User: The target is a DUF4336 domain-containing protein from Alphaproteobacteria.

Target sequence: MRKSRLRLDHDLAGAAPEPWAGEIEQRVVPGAGGFREVAFFHQPSRSLLLTDLVQNLEPGKLPPLVRPLARLAGVTAPEGGTPAYLRALLRLRRRDAAEAARQMLAWQPERVIFAHGAWFELDGTAALRRALSWLLR

Starting minibinder: GELITWFVRRDDDGRVVEAVALVLDEDRKTATAYEYVLDPETGKFVERRYDLTSDQFMDLAVELLQGADEGWFFVRSEVRN

In silico complex, binder last:
Amino acid sequence: MRKSRLRLDHDLAGAAPEPWAGEIEQRVVPGAGGFREVAFFHQPSRSLLLTDLVQNLEPGKLPPLVRPLARLAGVTAPEGGTPAYLRALLRLRRRDAAEAARQMLAWQPERVIFAHGAWFELDGTAALRRALSWLLR
Amino acid sequence: GELITWFVRRDDDGRVVEAVALVLDEDRKTATAYEYVLDPETGKFVERRYDLTSDQFMDLAVELLQGADEGWFFVRSEVRN
């Protein structure tokens, strides 16, 4: 039986927590066409949270017909990357997007977590630099 | 301002049955989750608010990002002033 995986009323209910002052850093990554991604850096765990900006799809876990499409989009493991359509949107705001990427690198994350594919669980700063090299040069 | 990240959960039929907004208030340095659960009897979403520590915000965000098998996906981010 499949169940809801979020237990918000049981796991998070309780007394109001103190403000997170200094424990979360955030940066908006802007692009054209209304694209915005909010990157979050969780200081205590040194984890960078992204959504769509970086993807790292393992080719062996992809259906055979999808595999070449993922490679063409530029999002395959082990390097990962930004999907080609999103790279185009970010290039239209390149200066601001690159500044956001430099900020994310400046946080020096150990881990980089995102919605699609295998996270960068070790050496996150170096992996992030590789995945966003198209933006940084 | 407020930084908002939206996620939705779809059932096996593709209908949105739940949504979560993760909200960071930059000025107050607070984190909040707003949960919206579809009430099948009324057809309306019921809102719940949860005030979060930084660790709870992190854990919930990771759970939502990993939730594709349960039907969760990222929708968009917003900035409100």

Reply: All structures and effects discussed here are model predictions, untested by experiment.

User: What do L3F, F7K and V20M do to the binder?

Reply: This mutant is predicted to bind worse, so the starting design remains the parent. Binder Leu3 originally lies against target Gln26 and Val38, while Phe7 and Val20 make little or no target contact. The mutant cannot be placed reliably, so contacts cannot show which mutation is responsible.

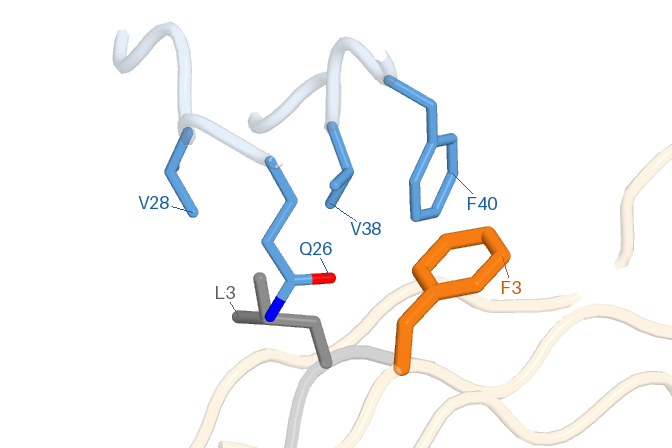
L3F near target Gln26, Val28 and Val38, with the old side chain gray, the new one orange and target residues blue. Only one of the repeated predictions is pictured each time, with dashes for its possible hydrogen bonds; the text goes by what most predictions agree on, which may be fewer bonds.

User: What about K29R?

Reply: The predicted effect is neutral, and the parent stays. Either residue rests on target Trp20 and Ala21 and hydrogen-bonds to Trp20 through its backbone, which probably explains why exchanging positive side chains matters little.

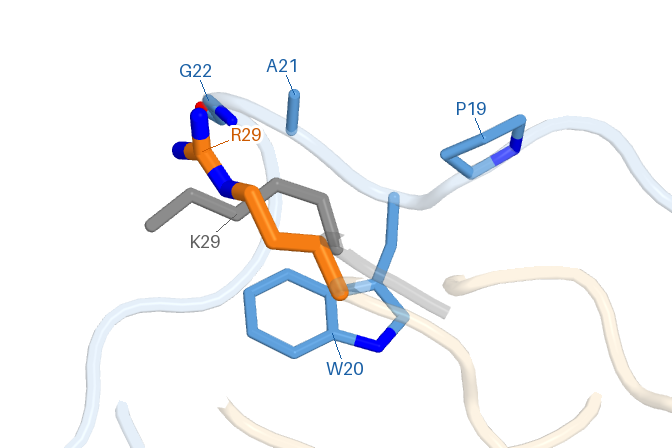
K29R beside target Trp20 and Ala21.

User: And L3Y with M58F?

Reply: The pair comes out ahead in the prediction and becomes the parent. On the binder's first strand, Tyr3 keeps target Gln26 and Val38 and also reaches Val28. On its helix, Phe58 keeps target His42, Ser47 and Leu49 and adds Ile113. Both rings plausibly cover more nonpolar surface, but neither can be credited alone.

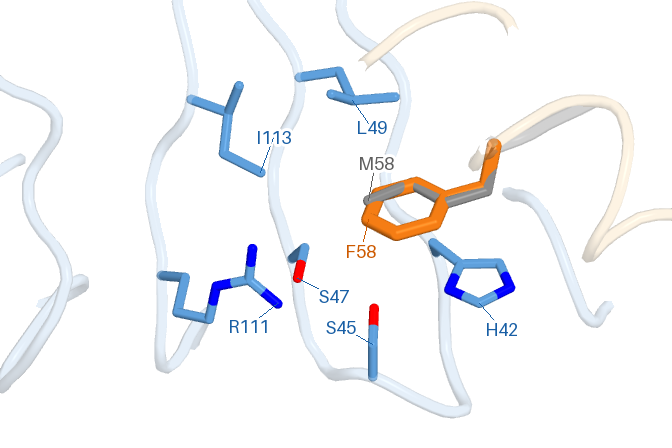
M58F among target His42, Ser47, Leu49 and Ile113.

User: How do Y3A, D59T and E63D fare?

Reply: They are predicted to bind far worse and are dropped. Binder Ala3 touches target Phe40 but gives up Gln26, Val28 and Val38. Binder position 59 has no steady contact either way, and Asp63 only grazes target Leu6, where glutamate packed. Losing the tyrosine is a likely cause, though it is not isolated.

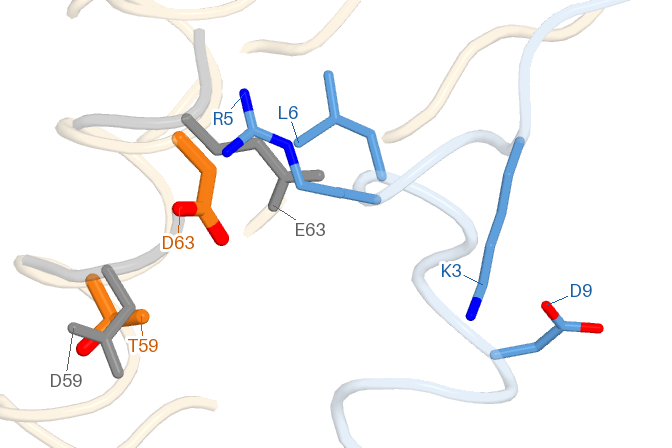
E63D and D59T with target Arg5, Leu6 and Asp9.

User: What happens with T5L?

Reply: The predicted effect is large and positive, making this the new parent. Thr5, on the binder's first strand, only brushes target Val38, Phe40 and Thr51. Leucine packs against Phe40, and binder Tyr3 now reaches that ring too. A longer, fully nonpolar side chain probably fits this hydrophobic surface better than a short one carrying a hydroxyl.

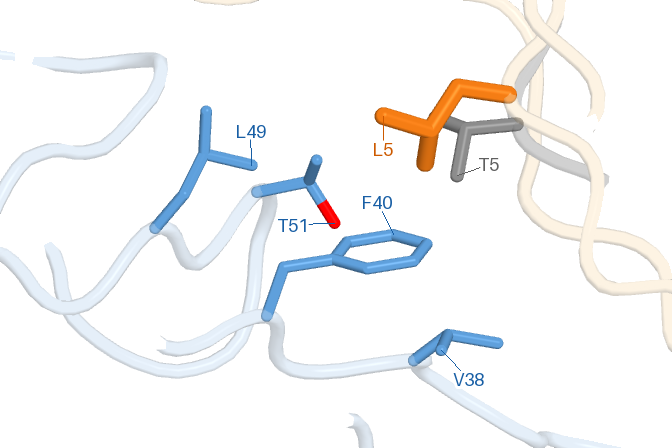
T5L facing target Val38, Phe40, Leu49 and Thr51.

User: And D51E?

Reply: Predicted binding is about the same, so binder Asp51 stays. Aspartate skims target Ala15, whereas the longer glutamate rests on Ala16 and Pro17, apparently to little benefit.

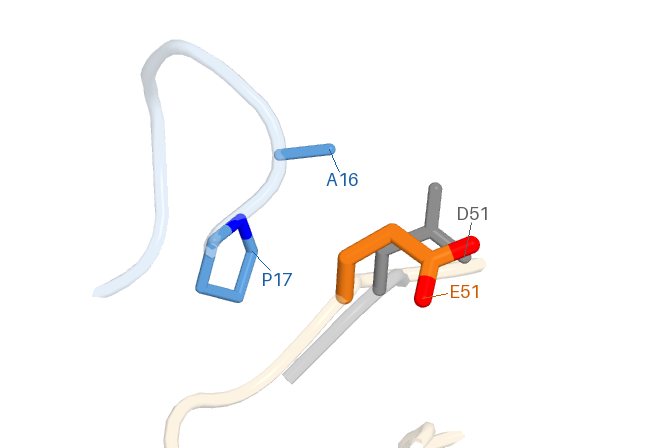
D51E beside target Ala16 and Pro17.

User: What about R28K with E70D?

Reply: The mutant comes out level in the prediction and is not kept. Binder loop position 28 loses a faint touch on target Pro19. Shortening binder Glu70 trades packing on target Ser4 and Arg5 for a glancing contact with Met1, suggesting that these contacts count for little.

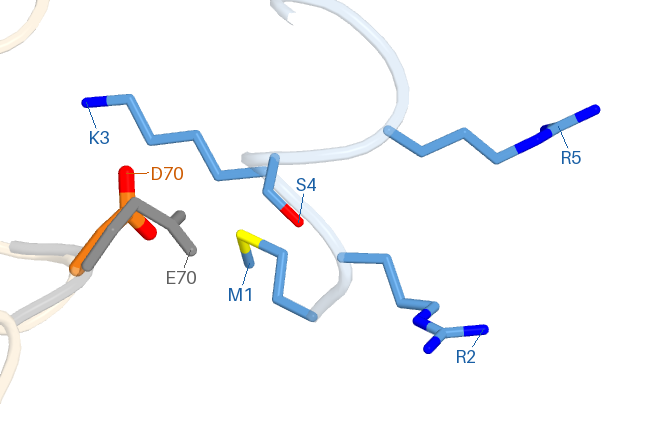
E70D near target Met1, Ser4 and Arg5.

User: What does L64P do?

Reply: It is predicted to bind worse, and the parent stands. Binder Leu64 sits against target Leu6, which proline hardly reaches, and binder Phe57, Leu60 and Leu65 also lose contacts. Proline lacks the backbone hydrogen-bond donor a helix uses, so it may distort this one.

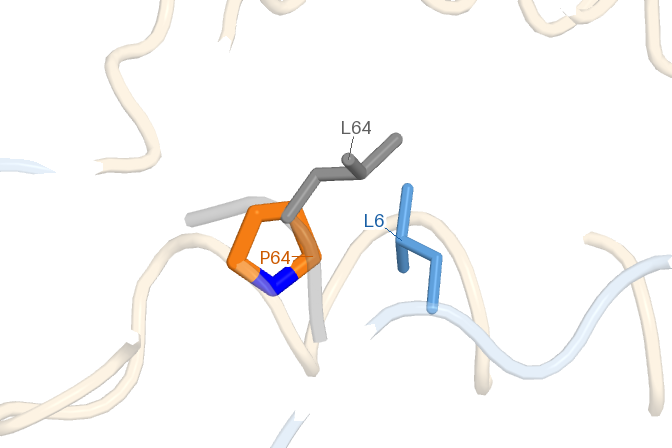
L64P next to target Leu6.

User: How about Y3I, E63K and W72T?

Reply: Together they come out behind in the prediction and are discarded. Binder Ile3 misses target Val28, and Thr72 loses tryptophan's contact with target Leu6. Binder Lys63 turns a like-charge approach to target Asp11 into a salt bridge, but the lost packing seems to outweigh it.

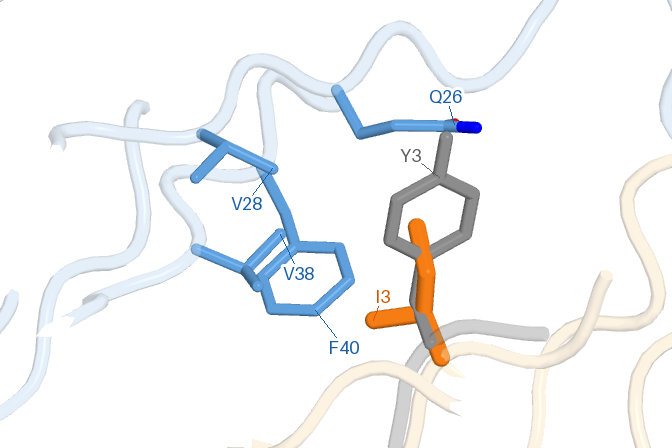
Y3I with target Gln26, Val28, Val38 and Phe40.

User: And E35Q with F58Y?

Reply: Predicted binding hardly changes, so neither is kept. Binder position 35 touches target Leu8 either way. Tyr58 preserves the ring's contacts, reaches target Ser45 and hydrogen-bonds to Ser47; that bond may only repay the cost of taking the hydroxyl out of water.

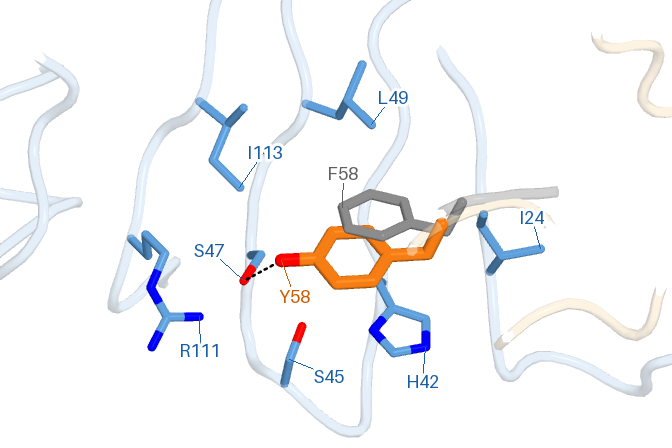
F58Y among target His42, Ser45, Ser47 and Leu49.

User: What comes of L24M, R28K and A31L?

Reply: This mutant is predicted to bind better and becomes the parent. Binder Met24 keeps target Trp20 and Phe40 and adds Ile24 and Gln26. On the next binder strand, Leu31 packs against target Trp20 and Ile24, where alanine only grazed Trp20. Binder Tyr3 gains a hydrogen bond to target Gln26 but leaves Phe40. Fuller hydrophobic packing is the likely gain, since binder Lys28 has no steady contact.

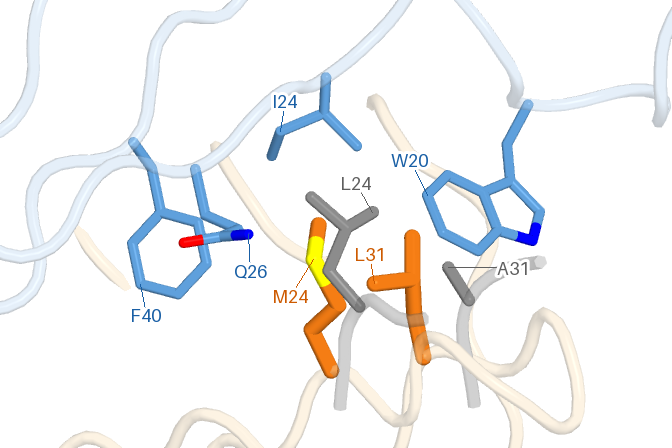
L24M and A31L with target Trp20, Ile24, Gln26 and Phe40.

User: What about S54L, Q56N and Q66F?

Reply: The predicted effect is strongly negative, and the parent is retained. Binder Leu54 exchanges serine's hydrogen bond to target Glu23 for packing that extends to His42 and Pro44. Binder Asn56 picks up target Leu12, and position 66 stays on target Trp119. The binder shifts, perhaps to accommodate leucine's bulk, but the added contacts do not explain the loss.

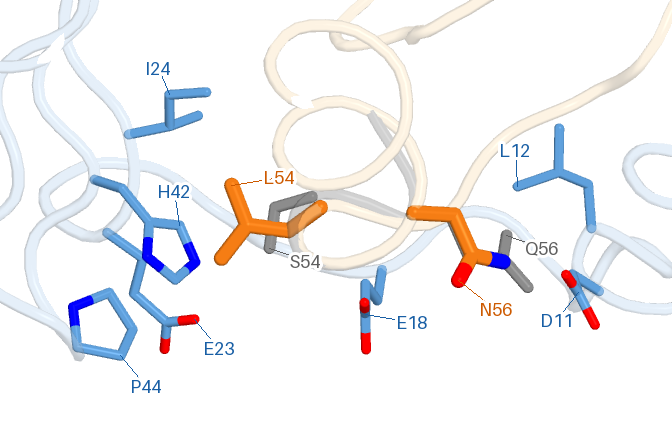
S54L and Q56N near target Leu12, Glu23 and His42, with the old binder laid onto the new pose.

User: And L31V, F57K and Q66Y?

Reply: They fall far behind in the prediction and are dropped. In the parent, Leu31 covers target Trp20 and Ile24, Phe57 covers target Ile24 and Phe40, and Gln66 meets target Trp119. The mutant has no dependable pose. Putting a charged lysine against that hydrophobic patch is a plausible but unproven cause.

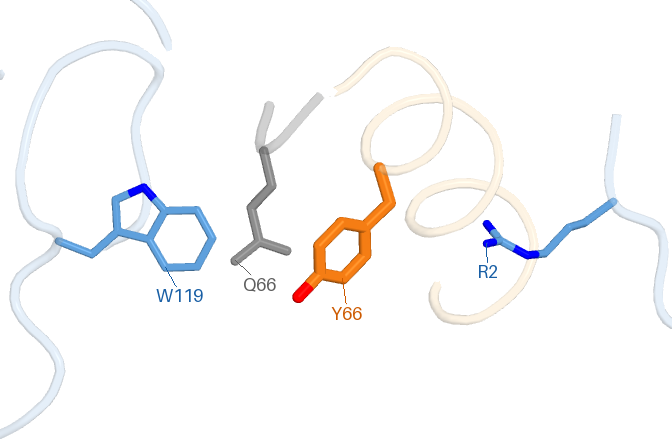
Q66Y near target Arg2 and Trp119, with the mutant laid onto the parent's pose.

User: How do L5P and S77D fare?

Reply: The pair is predicted to bind much worse, so neither carries forward. Binder Ser77 lies against target Glu37 and Val38 and hydrogen-bonds to the Val38 backbone; aspartate loses all of this, possibly repelled by Glu37. Binder Pro5 still touches target Phe40 but may disturb its own strand, and the pose shifts.

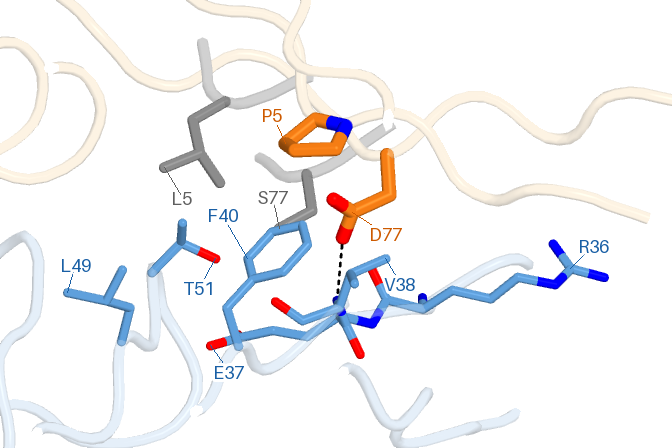
S77D and L5P with target Glu37, Val38 and Phe40.

User: What about M24T with S77M?

Reply: The predicted effect is large and negative, leaving the parent in place. Binder Thr24 hydrogen-bonds to target Gln26 but loses Ile24. Binder Met77 keeps serine's packing without its bond to the target Val38 backbone. The binder shifts, and either loss could contribute.

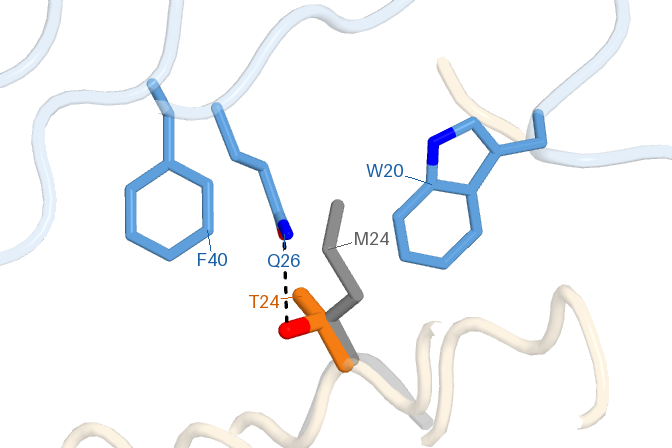
M24T near target Trp20, Gln26 and Phe40, with the old binder laid onto the new pose.

User: And F74M?

Reply: It ties with the parent in the prediction and is not adopted. Binder Phe74 lies on target Thr51 and Asp52, whereas methionine meets Thr51 and Ala115. This strand position seems not to require a ring.

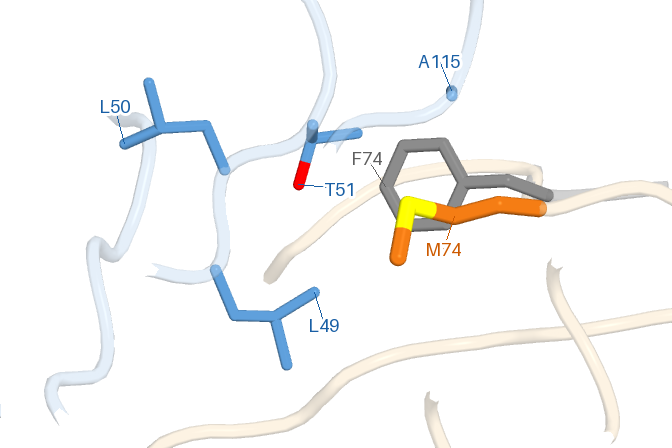
F74M near target Thr51 and Ala115, with the old binder laid onto the new pose.

User: What do S54P and F58A do?

Reply: Predicted binding is about unchanged, and the parent stays. Binder Pro54 loses the hydrogen bond to target Glu23 but packs against Trp20, Glu23 and Ile24. Binder Ala58 keeps only target His42. Proline often suits the start of a helix and may offset the lost ring, or that ring may matter less than its contacts suggest.

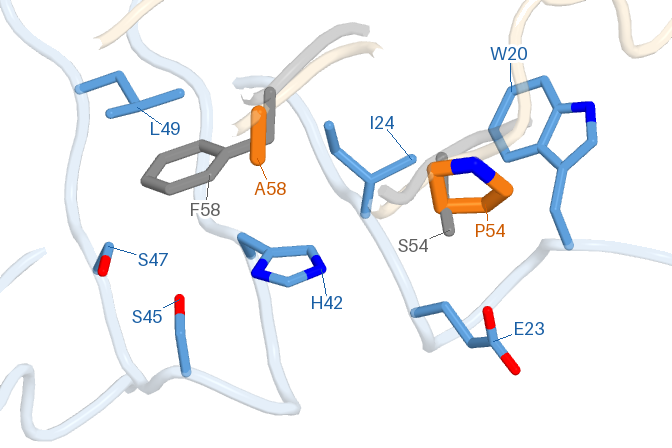
S54P and F58A with target Trp20, Glu23, Ile24 and His42.

User: Which design is best overall?

Reply: The one carrying L3Y, T5L, L24M, R28K, A31L and M58F. It is predicted to bind far better than the start, with a confidently modelled interface.

Final sequence: GEYILWFVRRDDDGRVVEAVALVMDEDKKTLTAYEYVLDPETGKFVERRYDLTSDQFFDLAVELLQGADEGWFFVRSEVRN

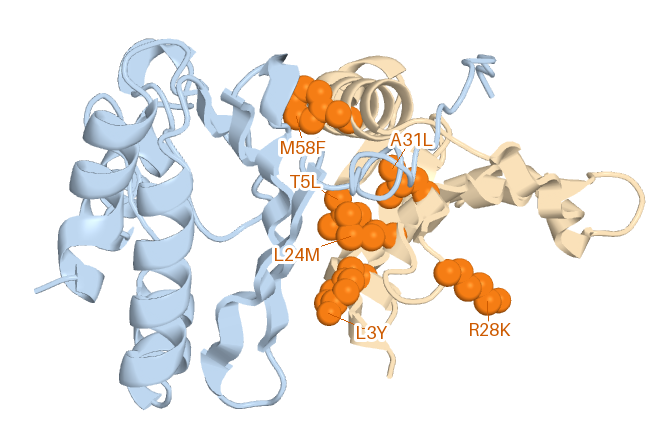
The final complex, with the target pale blue, the binder pale orange and side chains that differ from the start as orange spheres.

User: What does this target want from a binder?

Reply: The predictions favor nonpolar coverage of target Trp20, Ile24, Val28, Val38 and Phe40. The clearest evidence is for binder Leu5 against Phe40. Binder Tyr3, Met24, Leu31 and Phe57 cover the rest with aromatic or sizeable aliphatic side chains, although their support comes from combined mutations.

Around that patch, the favored design hydrogen-bonds through the backbone of binder position 29 to target Trp20, and through small, polar Ser77 to target Val38. Binder position 74 accepts methionine, and position 58 tolerates tyrosine, or alanine alongside Pro54.

The predictions disfavor proline at binder position 64. Less certainly, they argue against proline at 5, smaller residues at 3 or 24, leucine at 54, lysine at 57 and replacing Ser77. An added salt bridge or hydrogen bond does not ensure better predicted binding, especially when packing is lost.